A surface that mixes greasy side chains with carboxylates poses a chemical problem: a binder must cover nonpolar groups without stripping charged ones of water and leaving them unpaired. The target here, a thioredoxin-like fold domain-containing protein from an unclassified Candidatus Gracilibacteria, presents such a mixture. The binder is a nanobody. All structures and outcomes below come from computation, and none has been measured in an experiment.

Target sequence: MKVKIYGEGAEAQELLDKVNNSLEDLGLSDFMEVEVTMDEELKNSLSISKTPALIIEEEAIDFRDTIFEGIVPSDEEVKSMFISIIGGGGESSGGCSSGSCGTCSTGCH

Starting nanobody: QVQLQESGGGLVQAGGSLRLSCTTSGFTFSIFSMSWFRQAPGEEREFVGRIIPPFDNPRYADSVKGRFTISRDNAKNTFYLQMNSLKTEDTAVYYCAAWEGGILRLYWGQGTQVTVSS

Predicted complex (target, then binder):
Amino acid sequence: MKVKIYGEGAEAQELLDKVNNSLEDLGLSDFMEVEVTMDEELKNSLSISKTPALIIEEEAIDFRDTIFEGIVPSDEEVKSMFISIIGGGGESSGGCSSGSCGTCSTGCH
Amino acid sequence: QVQLQESGGGLVQAGGSLRLSCTTSGFTFSIFSMSWFRQAPGEEREFVGRIIPPFDNPRYADSVKGRFTISRDNAKNTFYLQMNSLKTEDTAVYYCAAWEGGILRLYWGQGTQVTVSS
Repeated sequence: MKVKIYGEGAEAQELLDKVNNSLEDLGLSDFMEVEVTMDEELKNSLSISKTPALIIEEEAIDFRDTIFEGIVPSDEEVKSMFISIIGGGGESSGGCSSGSCGTCSTGCH
Repeated sequence: QVQLQESGGGLVQAGGSLRLSCTTSGFTFSIFSMSWFRQAPGEEREFVGRIIPPFDNPRYADSVKGRFTISRDNAKNTFYLQMNSLKTEDTAVYYCAAWEGGILRLYWGQGTQVTVSS
């Protein structure tokens, strides 16, 4: 799995620091590669319109897409994203509060 | 077994509205990402929109921004695509796709036909 940050400057560096800290805290640094890029091919293929943007690539499932753009989430939000990716959000997903359709995707609770 | 079932497609006049449903079942873990794609005859599959439940952050293709809205109903294990101000170019088969967290697998529905007449 690859994490790509599309952008440059202070906001891209802030996001990179949060990503690296979250991966370290979760013990995921060996399983995920992280890079910062301004690759125009990436921007065009994903229609990225704002920076910084965070992209997840997983070739095993042919997944390549923008998770968010134009924001630098909090440390907790970035960490929560990685927890959800590795399947660790089961209890919170089962007991999530409602939003429009709720924030939980399983809905079986 | 994991299944995604789209429904709610049909024939609608331009300017009209339609709500598609993607009913999910058989998932062991939460869904990290739910996406809608569409494919017109002779065209490649086109991204329509995506929701990342942990962020509750919907993203839309430019062609549908402001007209389409993604939502979900956890009690029914269903994701929705609300399509408003429909145009003839929105005619396509619409698919939902889901990434189950912790599993390196993307699941696809069978598709539902949407036809917008002028």

Residues are numbered sequentially along each chain, not by an antibody scheme. Each candidate changes the working design, the best nanobody so far, which is initially the starting sequence.

Problem: What happens with leucine in place of Phe32 in CDR1 and lysine in place of Arg105 in CDR3? The starting nanobody has no reliable placement on the target, so their contacts are unknown.

Solution: The candidate ranks lower and is dropped. Its placement is also uncertain, leaving no structural explanation.

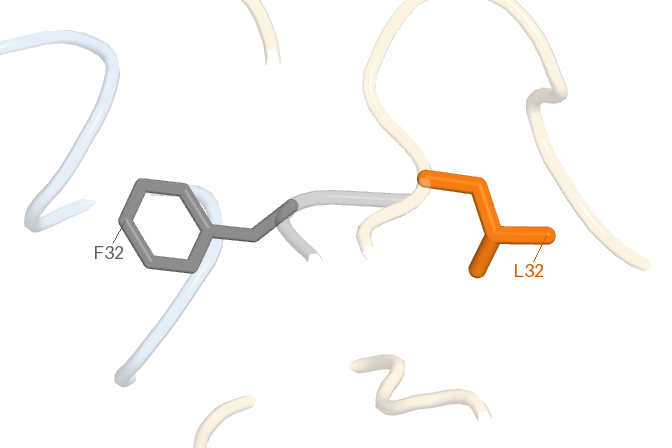
Leucine in place of Phe32, with the old side chain gray and the new one orange; target residues, blue in close-ups, are too distant to appear here. Only one of the repeated predictions is pictured each time, with dashes for its possible hydrogen bonds; only those that persist from model to model count as bonds in the text.

Problem: How does tyrosine fare in place of Phe55, a CDR2 residue with no assignable contacts?

Solution: The added hydroxyl is predicted to be harmful, so phenylalanine stays. Without a trustworthy complex, the reason is unknown.

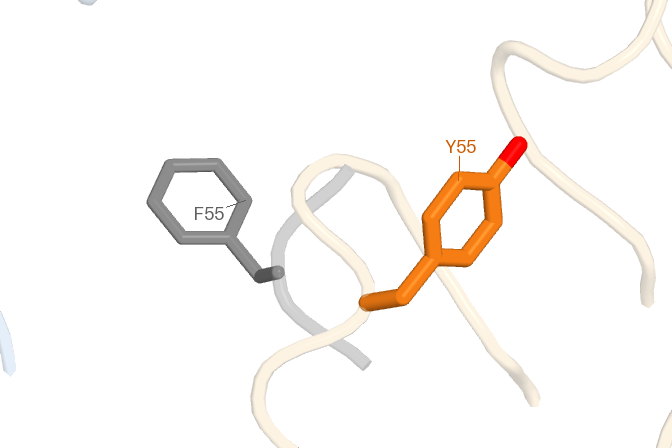
Tyrosine in place of Phe55, with the old binder overlaid on the new pose and no target residue near enough to draw.

Problem: What about phenylalanine in place of Asn57, another CDR2 residue whose partners are undefined?

Solution: It underperforms in silico and is set aside. The nanobody still has no settled position from which to read a cause.

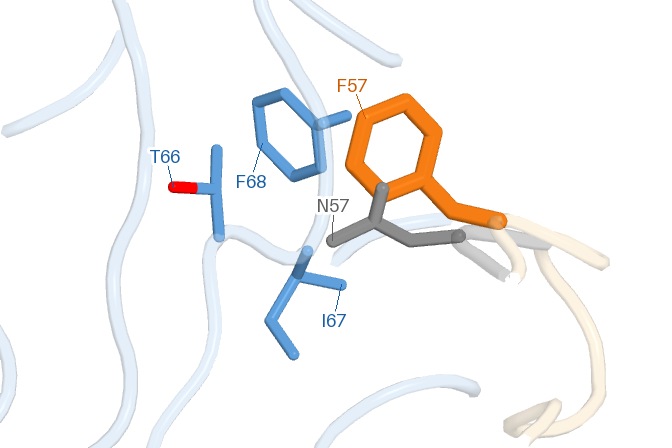
Phenylalanine in place of Asn57 near target Thr66, Ile67 and Phe68, with the old binder overlaid on the new pose.

Problem: What does methionine do in place of Pro54, also in CDR2 and without known contacts?

Solution: This candidate ranks far higher and becomes the working design. The complex is now well defined, with Met54 resting against Ser80 and Met81 on a target helix. A flexible nonpolar side chain plausibly suits that surface, and removing proline may also free the loop's backbone.

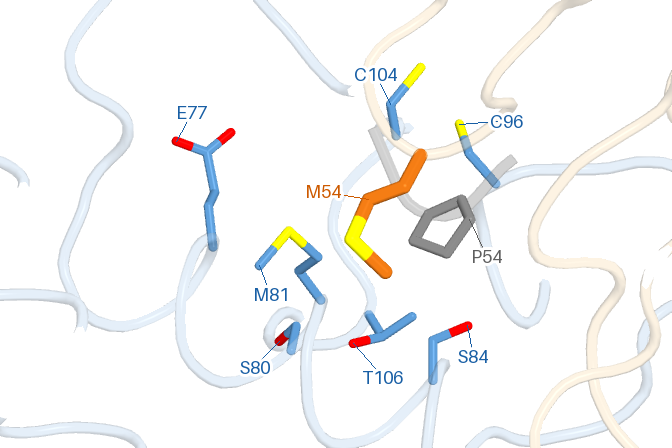
Methionine in place of Pro54, with target residues including Glu77, Ser80, Met81 and Ser84.

Problem: What follows from tyrosine in place of Phe32 and asparagine in place of CDR2's Arg59? Phe32 touches target Ile67, Met81 and Ile85. Arg59 forms salt bridges with the target's Asp65 and Glu69, hydrogen-bonds to its Leu46 backbone and leans on its Thr66.

Solution: The modelled interface deteriorates sharply, and the placement becomes unreliable. A hydroxyl in a greasy patch or the loss of charge pairing could be responsible, but this pair cannot separate them. Neither is kept.

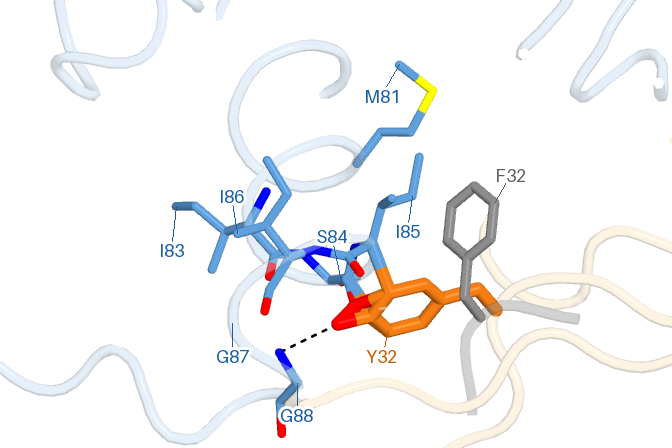
Tyrosine in place of Phe32, with target residues including Met81, Ser84 and Ile85.

Problem: Ser33 in CDR1 only grazes target Phe63. How does tyrosine do in its place?

Solution: It ranks lower, and serine stays. Tyr33 lies against target Phe63 and Asp65 and hydrogen-bonds to the latter, while binder Arg50 gains a bond to the target's Thr66 backbone. Losses may outweigh these gains: binder Ser30 gives up its hydrogen bond to target Ser84, and binder Arg50 and Arg59 lose packing against target Phe63 and Thr66, respectively.

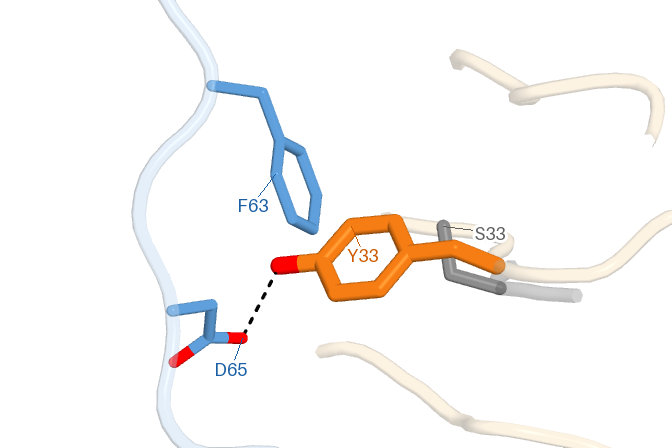
Tyrosine in place of Ser33, beside target Phe63 and Asp65.

Problem: What is the effect of tyrosine in place of Phe29 in CDR1, with methionine in place of Leu106 in CDR3? Phe29 rests on target Gly87, and Leu106 brushes target Ile61.

Solution: The pair is predicted to be harmless but brings no advantage, so the working design stands. Tyr29 keeps the same contact, and Met106 skims target Ile61 and Phe63. Both positions may be peripheral enough to accept similar side chains, although binder Ser30 loses its bond to target Ser84.

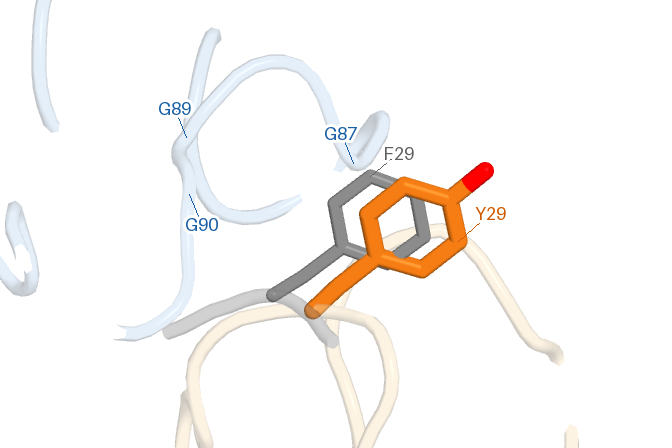
Tyrosine in place of Phe29, near target Gly87, Gly89 and Gly90.

Problem: Gly102 in CDR3 shares a backbone-to-backbone hydrogen bond with target Ile85. What happens with valine in its place?

Solution: The candidate underperforms badly in silico and is discarded, with no dependable pose. A branched side chain may obstruct the close backbone approach or the loop shape that glycine allows.

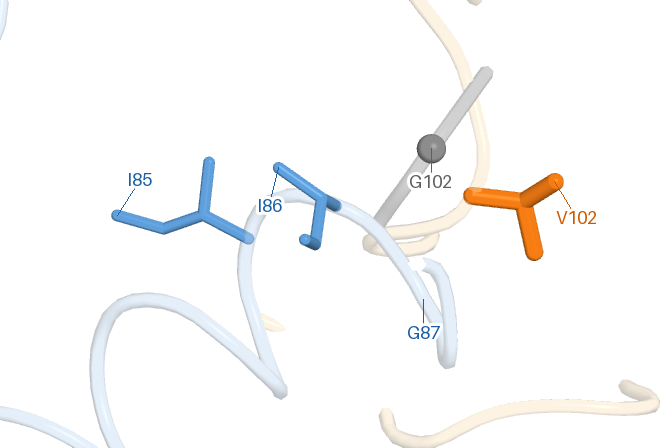
Valine in place of Gly102, near target Ile85, Ile86 and Gly87.

Problem: Asn57 now hydrogen-bonds to the backbone of target Ile67. How does phenylalanine fare in its place in this working design?

Solution: The modelled interface improves, and Phe57 is carried forward. Its ring lies along the target strand from Thr66 to Glu69, probably burying enough surface to repay the lost bond. The same change ranks lower without Met54, which suggests that the ring helps only once the loop is positioned.

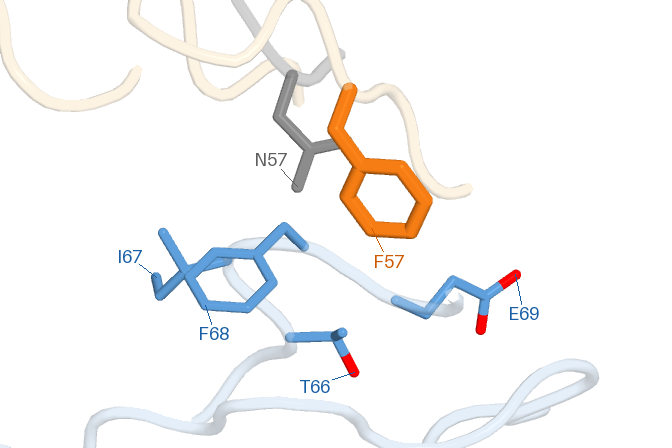
Phenylalanine in place of Asn57, alongside target Thr66, Ile67, Phe68 and Glu69.

Problem: What does proline do in place of Phe32, whose ring sits against target Ile67, Met81 and Ile85?

Solution: It ranks far lower and is rejected. Of those three target residues, Pro32 reaches only Ile85. New hydrogen bonds from binder Ser30 and Arg50 apparently cannot make up for the lost nonpolar contact, and proline may also strain CDR1.

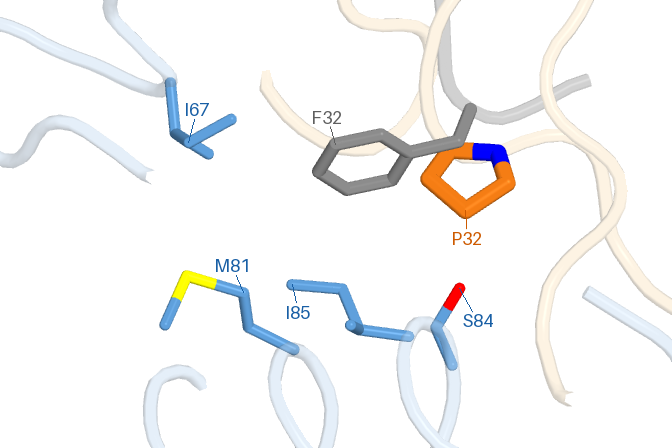
Proline in place of Phe32, with target Ile67, Met81, Ser84 and Ile85.

Problem: Arg59 currently touches target Leu46 and Asp65, forming a salt bridge with the latter. What follows from glutamine in its place?

Solution: The change is predicted to be very harmful, so arginine remains. The nanobody can no longer be placed reliably. Glutamine can hydrogen-bond but carries no charge, suggesting that this acidic region favors a cation, a reading that also fits the earlier asparagine candidate.

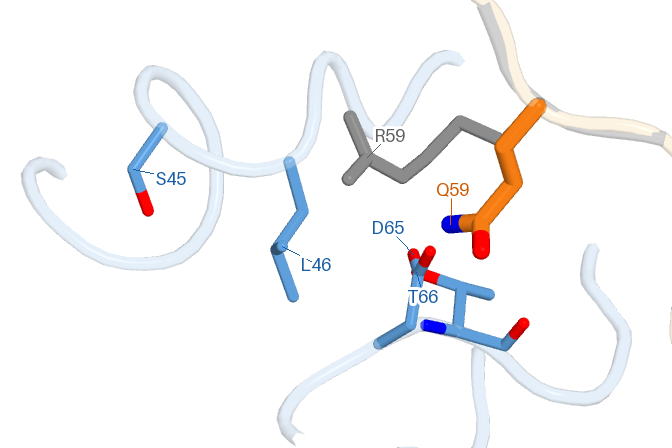
Glutamine in place of Arg59, overlaid on the earlier design's pose, with target Ser45, Leu46, Asp65 and Thr66.

Problem: How does methionine fare in place of Phe55, which now contacts target Ile67, Phe68, Pro73 and Met81?

Solution: The modelled interface deteriorates greatly, and Phe55 stays. Met55 retains only target Phe68. Being nonpolar seems insufficient here, since a broad ring spans target residues that a slender chain does not.

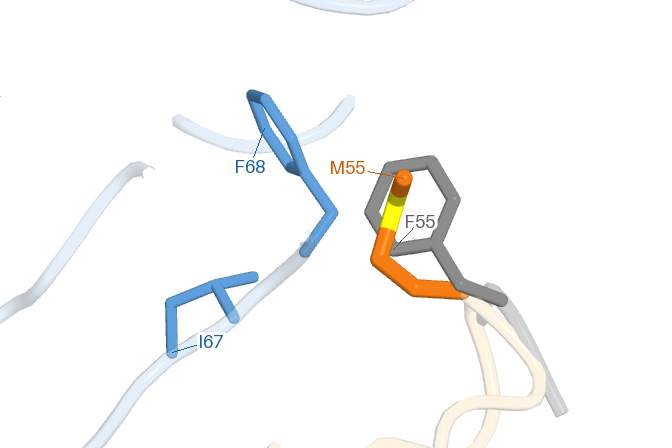
Methionine in place of Phe55 near target Ile67 and Phe68, with the old binder overlaid on the new pose.

Problem: What happens with tyrosine in place of both Ser33 and Leu106? At this point Ser33 rests against target Phe63, and Leu106 against target Ile61.

Solution: The pair strongly outperforms the working design in silico, and both changes are kept. The nanobody shifts. Tyr33 covers target Phe63 and Asp65 and hydrogen-bonds to the latter, while Tyr106 merely grazes target Gly95. Binder Phe32 gains contact with target Ser84, and binder Met54 trades target Ser80 for Glu77. Tyr33 makes the same contacts in the lower-ranking candidate where it appears alone, so they cannot by themselves explain the gain. Tyr106, the presence of Phe57 or the altered pose may matter.

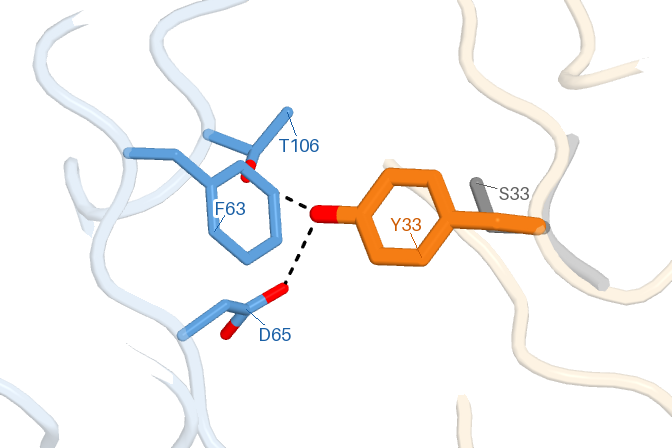
Tyrosine in place of Ser33 near target Phe63, Asp65 and Thr106, with the old binder overlaid on the new pose.

Problem: Arg50 in CDR2 forms a salt bridge with the target's Asp65 and a hydrogen bond with its Thr66 backbone. What does histidine do in its place?

Solution: The candidate ranks far lower and is not kept. In a shifted pose, His50 hydrogen-bonds to both partners, but the salt bridge is gone. Shorter and mostly neutral, histidine probably compensates the carboxylate less well.

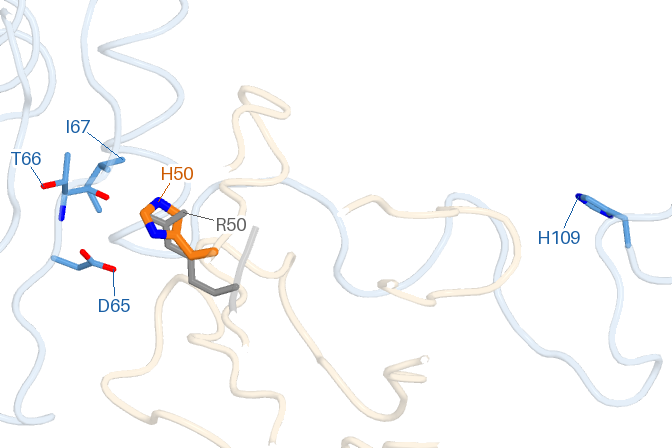
Histidine in place of Arg50, with target Asp65, Thr66, Ile67 and His109.

Problem: What about histidine in place of Arg50 together with isoleucine in place of Phe57? Arg50 engages target Asp65 and Thr66, while Phe57 covers target Thr66 through Glu69.

Solution: This pair underperforms severely in silico and is dropped. No credible pose remains. Losing the ring may compound the loss of charge, though isoleucine is not tested alone.

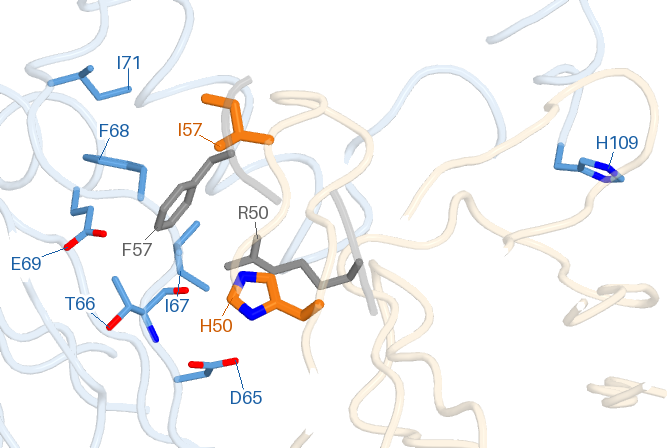
Histidine in place of Arg50 and isoleucine in place of Phe57, with target residues including Asp65 through Glu69.

Problem: Gly102 now lightly touches the target from Ser84 to Gly87. How does glutamine fare in its place?

Solution: It is predicted to be very harmful, and glycine stays. The nanobody moves, with Gln102 only brushing target Ile85 and Ile86. Binder Met54 loses target Glu77, and binder Phe55 loses target Ile71, although other contacts form. As with valine, a side chain here may disturb how CDR3 sits.

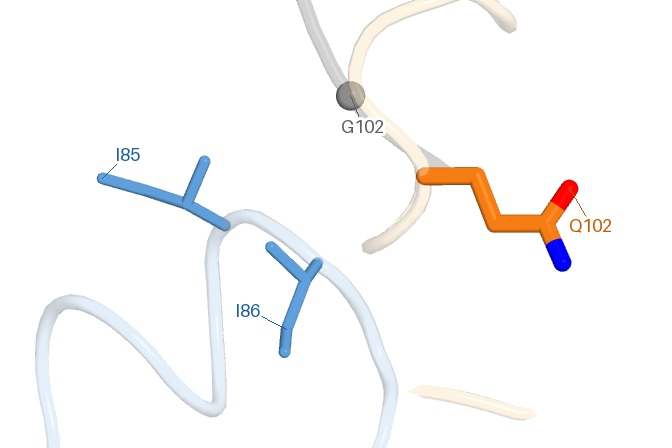
Glutamine in place of Gly102 near target Ile85 and Ile86, with the old binder overlaid on the new pose.

The best design overall carries Tyr33, Met54, Phe57 and Tyr106. It ranks far higher than the start, and its interface is predicted with confidence.

Final nanobody: QVQLQESGGGLVQAGGSLRLSCTTSGFTFSIFYMSWFRQAPGEEREFVGRIIPMFDFPRYADSVKGRFTISRDNAKNTFYLQMNSLKTEDTAVYYCAAWEGGILRYYWGQGTQVTVSS

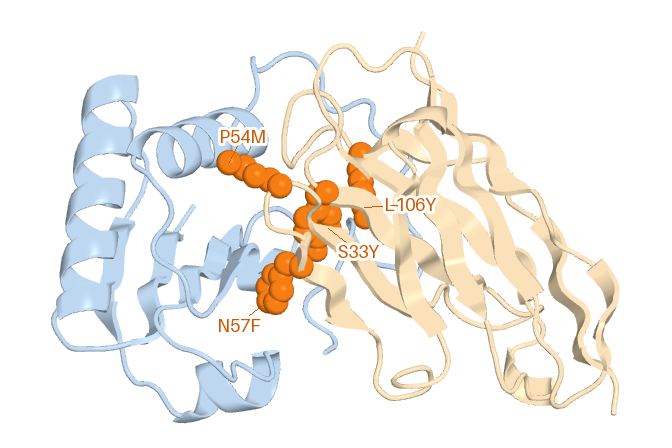
The final complex, with the target pale blue, the binder pale orange and side chains that differ from the start as orange spheres.

Against this target, the predictions favor broad nonpolar coverage of the strand around its Ile67 and the helix bearing its Met81 and Ile85. The binder supplies this with phenylalanines at 32, 55 and 57 and methionine at 54, while its Trp99 and Ile103, both untested, cover target Phe63 and Ile85. They also favor arginines at binder positions 50 and 59, paired in the final model with target Asp65 and Glu69. Tyrosine at 33 adds a further partner for that aspartate, but is favored only in the design that also has Tyr106 and Phe57.

The predictions disfavor neutral replacements for either arginine, giving up the rings at 32 or 55, proline at 54, and valine or glutamine in place of Gly102. Extra hydrogen bonds do not ensure a higher rank, and a change disfavored in one design can be favored once other positions differ.